Reading a minibinder's interface, one mutant at a time

The target, a PI4KB/PIK1 accessory domain-containing protein from Triparma laevis: MGTNQSSTSSLSAEYRESLLTSVFLDEDDGEGQGVTRSRRKAKAIDMEKMTMIIWSFREQPEMVSFISNFLAKYSGEKLVFDGIEFYLPQLAHMIIHLEVDWPSTTLEQFALVISQHSLHFALQFNWILVCALQDYQPETSGGEVNPTYNELFYTRCIKLLQNMER

The starting binder, 71 residues long: GMTRREILREIYRIAQAVVERADPDDEEDIADDAEAMRLLLKAYLRLEQGDMGPIRAILDRALEILERRRR

The predicted pose of the binder on its target:
């Protein structure tokens, strides 16, 4: 039997604080003695840590919305967009596997908006959703009951694919 | 002091202000918004731990950052 799914639900308070300390690198770490007034004050976001933070707040939809709106607003920055695209599998995993039935989360809307503006992102996200459908559909391709069937995740993937078409 | 519900309401209100005021073409706004977001998430973690003491100061710091951008 798989564990209870969410390995991040047991993160210690110290670990979660360390993620917050370094996910938004908005200064030169005090090492800016050679480069003082750089345009690099625009932040690089560690998207691996960001995905862990989003998952950590999964039971607070308002905080997920806040984070998602921030990422969406700054997704035009190349470094932010590149990070989002590079960590798309982790973002998609979170979108599909939230245990709360949110019919229209801001995180989902964020992914849909990016898909409308990037064909590469849309194709990757579409592929991930199709693969997830096969994992969670009611029957296997052979017609047997699918042991990993999950109605919530399956329905969510169907909805997302439909929304991506329009 | 503030109750748990009042703290959550304040966190959400400041977070909404951060997003509403964001200007992706302003380099200073991006840096300020990132710091404000970090502070709000930290305040939420303190609330989750029941560590109420530092929360007011954290929220005040986030508000100070937003006020700095006034013209």
């Amino acid at each position: 039997m798989g564990t209870n799914q969410s390995s991040t639900s047991s993160l210690s308070a110290e670990y979660r604080e360390s993620l917050l300390t370094s996910v938004f690198l908005d200064e030169d770490d005090g090492e800016g003695q050679g480069v003082t007034r750089s345009r690099r004050k625009a932040k690089a976001i560690d998207m691996e840590k960001m995905t862990m933070i989003i998952w950590s707040f999964r039971e607070q939809p308002e905080m997920v919305s806040f984070i998602s709106n921030f990422l969406a607003k700054y997704s035009g920055e190349k470094l932010v967009f590149d990070g989002i695209e590079f960590y798309l599998p982790q973002l998609a995993h979170m979108i599909i596997h939230l245990e709360v039935d949110w019919p229209s989360t801001t995180l989902e809307q964020f992914a849909l908006v990016i898909s409308q503006h990037s064909l590469h992102f849309a194709l990757q996200f579409n592929w991930i959703l199709v693969c997830a459908l096969q994992d969670y559909q009611p029957e296997t391709s052979g017609g047997e009951v699918n042991p990993t069937y999950n109605e919530l995740f399956y329905t969510r993937c169907i909805k997302l694919l439909q929304n991506m078409e329009r | 002091g503030m109750t748990r519900r009042e703290i959550l309401r304040e966190i959400y209100r400041i977070a909404q202000a951060v997003v509403e005021r964001a200007d992706p073409d302003d380099e200073e706004d991006i840096a300020d918004d990132a710091e404000a977001m970090r502070l709000l998430l930290k305040a939420y973690l303190r609330l989750e731990q029941g560590d109420m003491g530092p929360i007011r100061a954290i929220l005040d710091r986030a508000l100070e950052i937003l006020e700095r951008r006034r013209r």

The site is largely helical. Target residues L20, F24, F57, M63, F66, I67, F70 and Y74 offer a hydrophobic surface, with R16 and E17 at one end and K41, K43, K73 and E77 toward the other. The binder meets it with its first two helices and the loop between them.

All structures and binding outcomes here come from computation, and none has been measured. Each mutant is made from the working design, the best so far, and compared with it. Substituted residues are the binder's, and the residues they touch are the target's.

1. Binder E27 lies against target K41. With E27D, is binding tightened or loosened? Prediction: greatly tightened, and this becomes the working design. D27 sits near the like charge of target E77, which hardly explains the gain. Binder A31 and E35 now reach target F24, and binder A34 reaches target I45, so the shorter side chain may let helix 2 settle here.

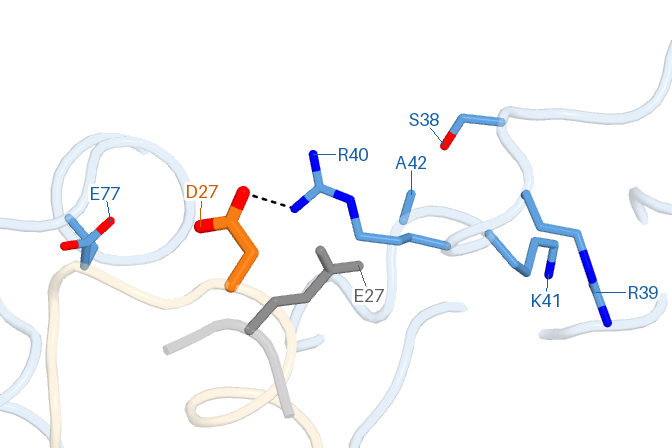
E27D near target K41 and E77, with the old side chain gray, the new one orange and target residues blue. Dashes in these pictures mark polar contacts in a single prediction; a bond that most other predictions lack is treated as absent in the text.

2. Y12 touches target E62 and M63, D25 lies near E77, and R38 hydrogen-bonds to the backbone of L20 and T21. What do Y12F, D25L and R38E do to the strength of the complex? Prediction: they weaken it severely. F12 keeps the same partners, L25 finds none, and E38 trades its bonds for contact with F24. Charge reversal is a plausible culprit, but it is not isolated.

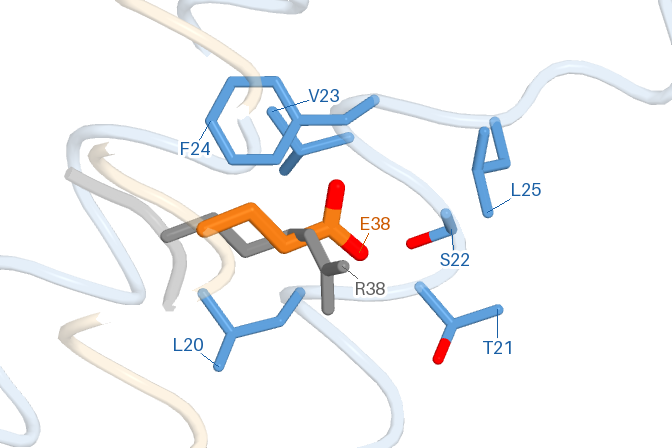
R38E with target L20, T21 and F24.

3. A34, on helix 2, nestles against target F24, I45 and F70. Is binding better after A34Q, or not? Prediction: not; it is worse. Q34 keeps only F24, and binder A31 and E35 lose that ring. In this setting, a longer side chain seems to disturb a close fit.

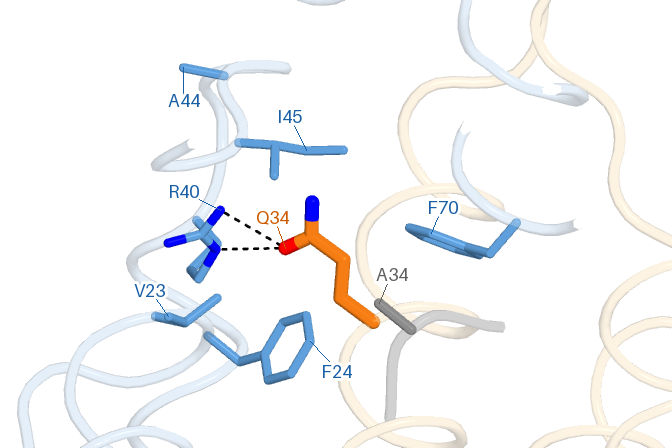
A34Q with target F24, I45 and F70.

4. R38 rests along target L20 through V23, bonding to the backbone. Good or bad for binding: R38Q? Prediction: bad. Q38 touches L20 and F24 but makes neither hydrogen bond. Arginine's reach and positive charge probably suit this stretch better.

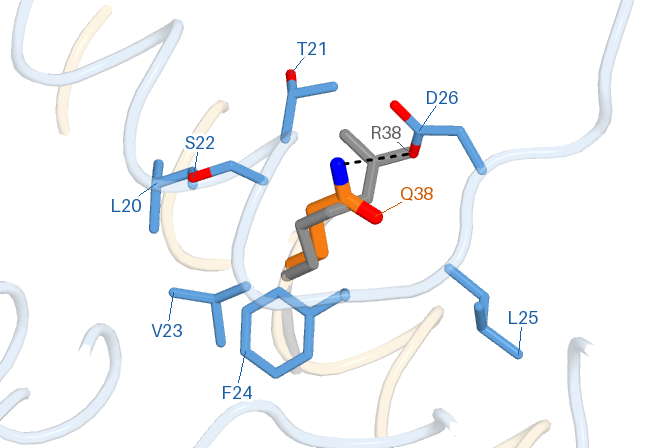
R38Q beside target L20 through F24.

5. Return to A34, against target F24, I45 and F70. Relative to the working design, is A34R a tighter or a looser binder? Prediction: looser. R34 keeps all three partners, bonds to the K43 backbone and forms a salt bridge with E77. Those additions do not explain a loss; perhaps its bulk unsettles neighbors, since binder A31 leaves target F24.

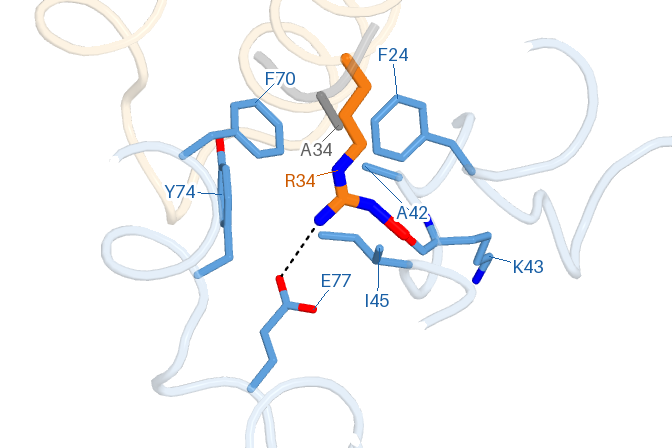
A34R with target F24, K43, I45, F70 and E77.

6. D23, in the loop, grazes target Y74, and A31 touches F24. How would you characterize the effect of D23M with A31I? Prediction: strongly unfavorable. The model cannot place this mutant reliably, so there are no new contacts to read. Branched isoleucine might crowd F24, but either substitution could be responsible.

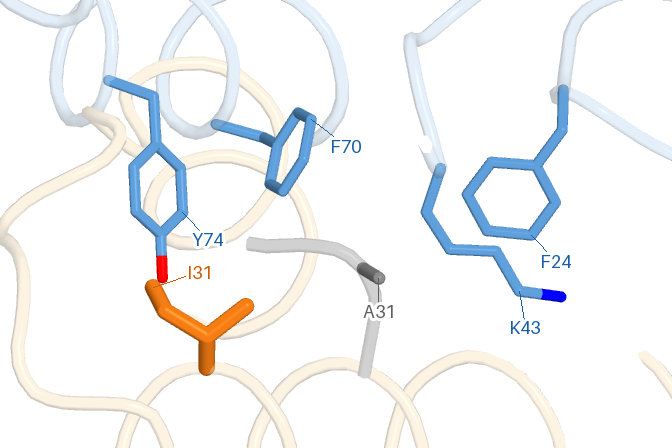
A31I, overlaid on the working design's pose, with target F24 and F70.

7. D27 lies near target E77, and A34 meets F24, I45 and F70. With D27E and A34E, is binding tightened or loosened? Prediction: loosened. E27 returns to K41, while E34 loses target I45. Undoing the first gain and putting a charge against aromatic rings could both cost something.

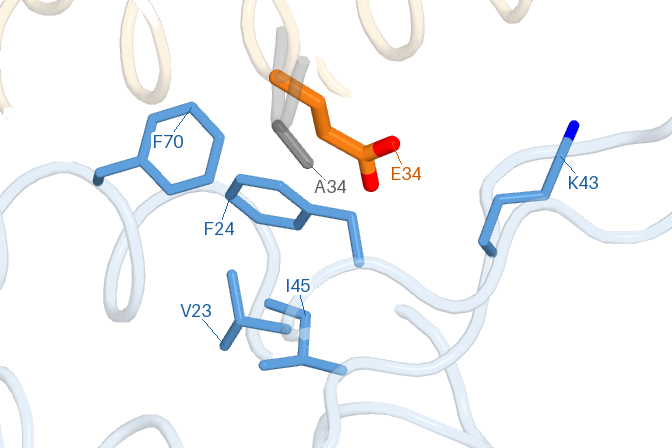
A34E with target F24, I45 and F70.

8. P24 rests on target Y74, and M37 on M50, F66 and F70. What do P24Y and M37R do to the complex? Prediction: they weaken it greatly, leaving no dependable binding geometry. Burying a charge among hydrophobic residues is usually expensive, though losing proline may also loosen the loop.

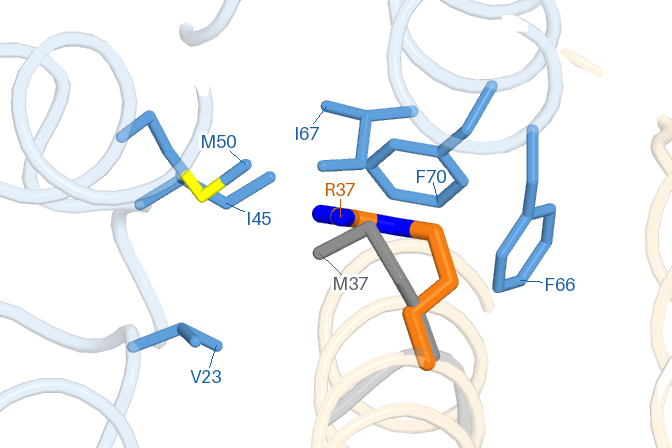
M37R, overlaid on the working design's pose, with target M50, F66 and F70.

9. Y12 touches target E62 and M63; L45 meets R16, E17 and L20; E48 pairs with R16 and bonds to Q60. Is binding better after Y12F, L45R and E48R? Prediction: no, far worse. The binder's placement becomes uncertain. Two new arginines beside target R16 suggest repulsion, although the three substitutions cannot be separated.

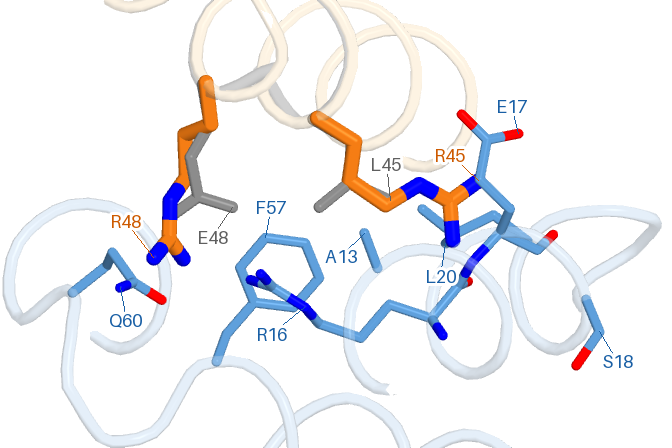
L45R and E48R, overlaid on the working design's pose, with target R16, E17 and Q60.

10. Y44 lies on target Q60 and M63. Good or bad for binding: Y44G? Prediction: bad. G44 only brushes F57, Q60 and M63. The likely cost is the missing ring's surface, and glycine also tends to destabilize helices.

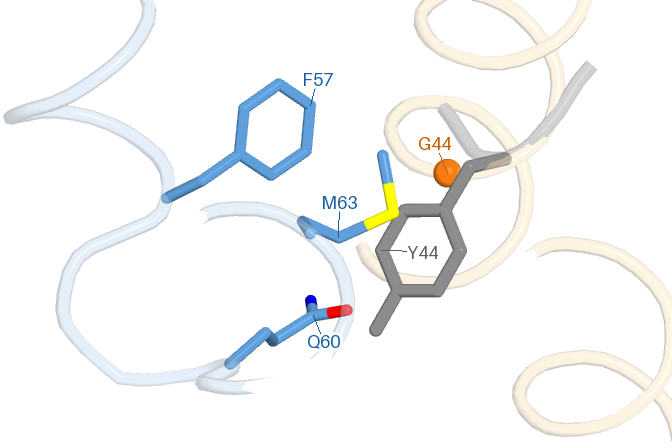
Y44G with target F57, Q60 and M63.

11. P24 touches target Y74, and E35 touches F24. Is the mutant with P24N and E35Y a tighter or a looser binder? Prediction: looser. Neither new residue holds a steady contact, and the binder shifts. D27 gains a salt bridge to target K41, apparently too little to offset the lost packing.

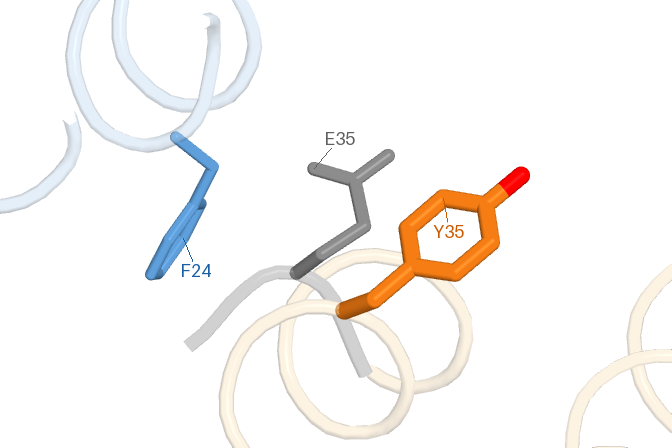
E35Y with target F24.

12. Y12 meets target E62 and M63, D23 skims Y74, and D27 sits near E77. What is the effect of Y12M, D23R and D27E? Prediction: very unfavorable. M12 and R23 keep the old partners, and E27 touches K43. The helix 2 contacts gained in mutant 1 disappear, which may explain part of the loss.

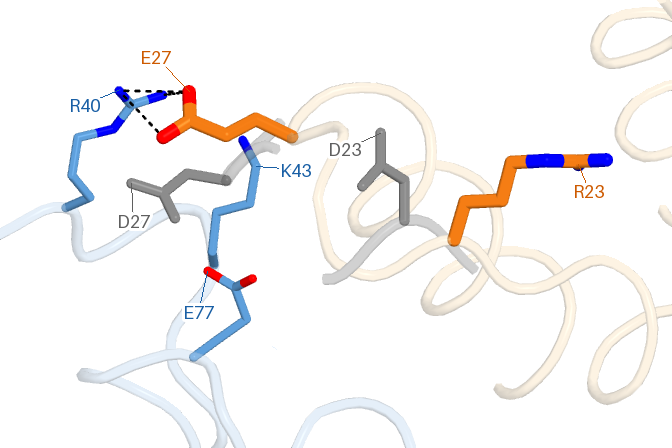
D27E and D23R with target R40, K43 and E77.

13. I30 touches target I45, Y74 and E77, while M37 meets M50, F66 and F70. With I30Y and M37F, is binding tightened or loosened? Prediction: tightened, and both enter the working design. Y30 lies on target K43 and Y74 and bonds to the A44 backbone. F37 adds F24 and I67 to methionine's partners. Aromatic rings plausibly fill this surface better, though the credit cannot be divided.

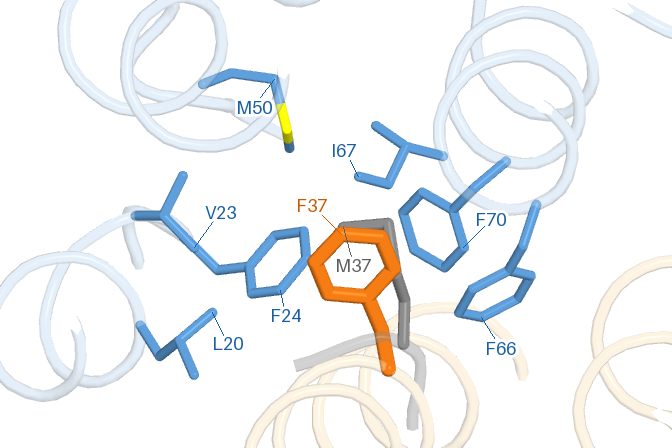
M37F with target F24, M50, F66, I67 and F70.

14. R38 now rests on target L20 and F24. What does R38I do to the strength of the complex? Prediction: it weakens it sharply. I38 adds V23, but binder V18 and V19 lose target F66. Arginine's earlier backbone bonds are already absent, so its length, charge or better fit to a helix may matter too.

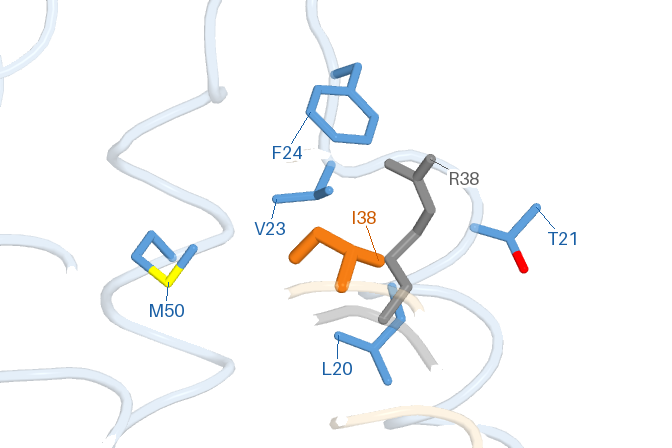
R38I with target L20, V23 and F24.

15. L41 sits among target L20, F57, M63, F66 and I67, and Y44 covers F57, Q60 and M63. Is binding better after L41R and Y44L? Prediction: no, much worse, with no trustworthy pose. A charge in so hydrophobic a pocket is the likelier problem, but the lost ring may contribute.

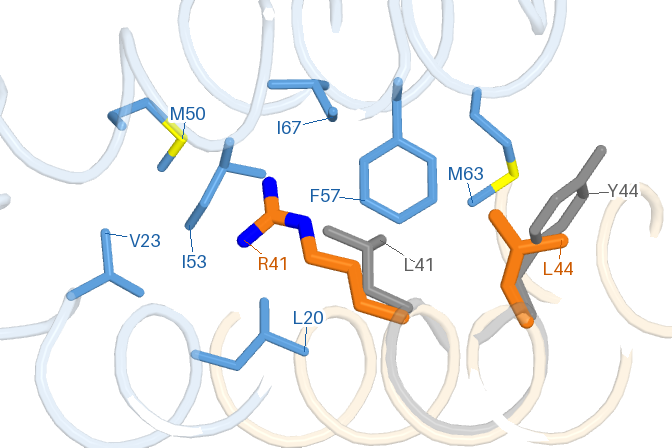
L41R and Y44L, overlaid on the working design's pose, with target L20, F57, M63 and I67.

16. A34 now touches only target F24. Good or bad for binding this time: A34Q? Prediction: neither, and the working design stands. Q34 keeps F24. With Y30 and F37 in place, alanine no longer meets target I45 or F70, so glutamine presumably has less to disrupt than in mutant 3.

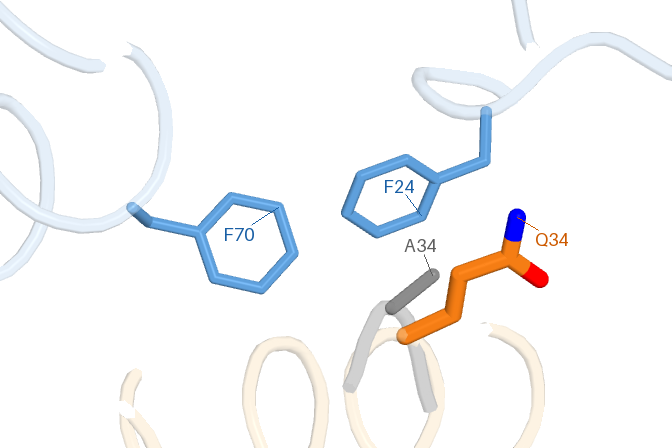
A34Q with target F24 and F70.

17. D27 now forms a salt bridge with target K43, and I55, on helix 3, has no steady partner. Is the mutant with D27E and I55A tighter or looser? Prediction: neither, so it is not kept. E27 only grazes R40 and K43, and A55 stays clear of the target. Aspartate's earlier advantage seems to depend on its surroundings.

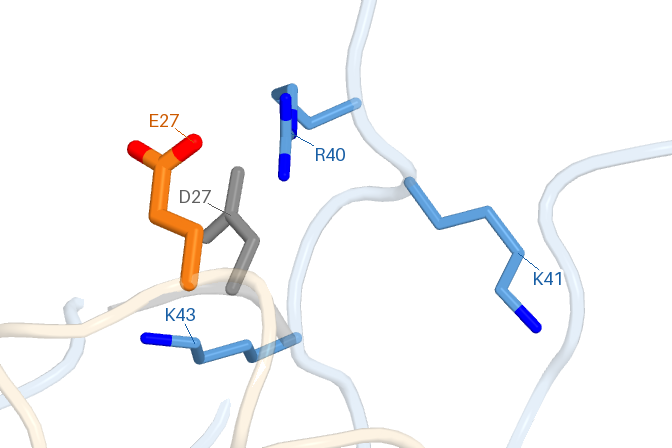
D27E with target R40, K41 and K43.

18. A34 touches target F24, K42 touches E17, and L45 meets R16, E17 and F57. How would you characterize A34Q, K42I and L45I together? Prediction: favorable, and all three are carried forward. Q34 and I42 keep the old partners, binder I45 adds target A13, and binder P24 gains a backbone bond with target K43. Since A34Q alone is neutral, the isoleucines may supply the gain, singly or jointly.

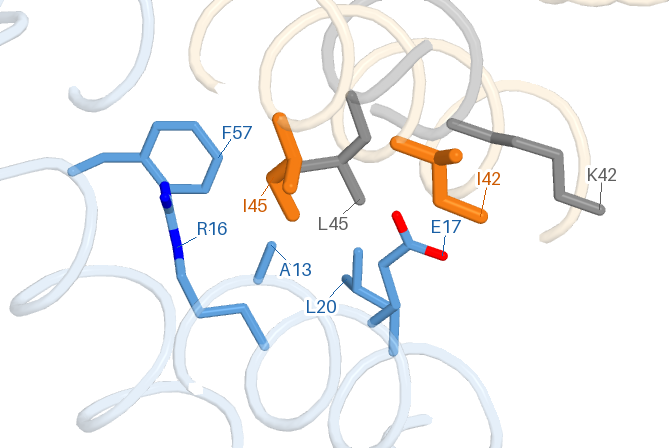
L45I and K42I with target A13, R16, E17 and F57.

19. V19 touches target F66 and N69 and makes a backbone bond with K73; F37 meets F24, M50, F66, I67 and F70; E48 pairs with R16. With V19E, F37M and E48Y, is binding tightened or loosened? Prediction: loosened. E19 adds a hydrogen bond to N69, but M37 loses I67, and Y48 exchanges the salt bridge for contact with Q60. Either loss could outweigh the new bond.

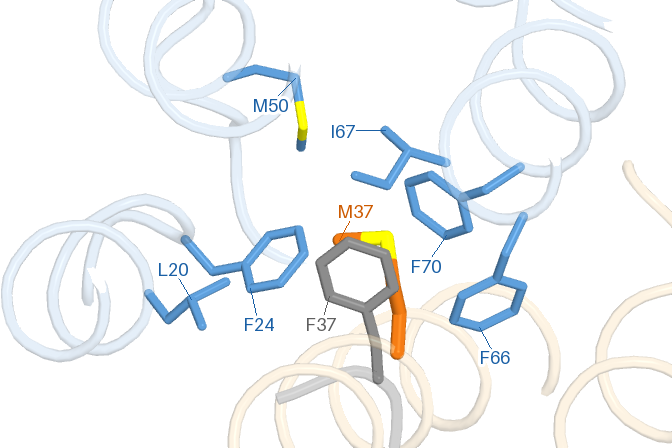
F37M with target F24, M50, F66, I67 and F70.

The best design is mutant 18, carrying E27D, I30Y, A34Q, M37F, K42I and L45I. It is predicted to bind far better than the start, with a confidently modelled interface.

Its sequence: GMTRREILREIYRIAQAVVERADPDDDEDYADDQEAFRLLLIAYIRLEQGDMGPIRAILDRALEILERRRR

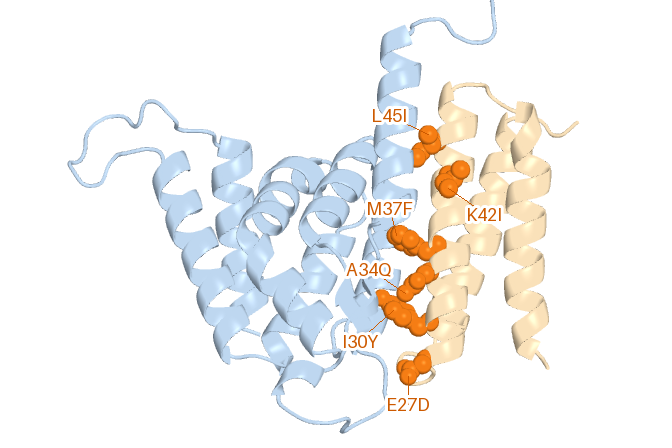
The whole final complex, target pale blue and binder pale orange, with side chains that differ from the start as orange spheres.

What does this target want? The predictions favor a hydrophobic center on binder helix 2: phenylalanine at 37 and leucine at 41 against target F66 and I67, flanked by tyrosines at 30 and 44. Binder A15, V18 and V19 also cover target F66 from helix 1, and isoleucines at 42 and 45 are accommodated near target E17.

Around that center, they favor arginine at 38, proline at 24, and complementary charges: binder D27 with target K43, R46 with E17, and E48 with R16. Several of these preferences rest on combined substitutions or modelled contacts alone, and those at 27 and 34 change with their neighbors.

The predictions discourage charge at 34, 37 or 41, positive residues facing target R16, and stripping the ring from 44. Extra contacts at one position are no guarantee of better predicted binding, so check what the rest of the interface gives up.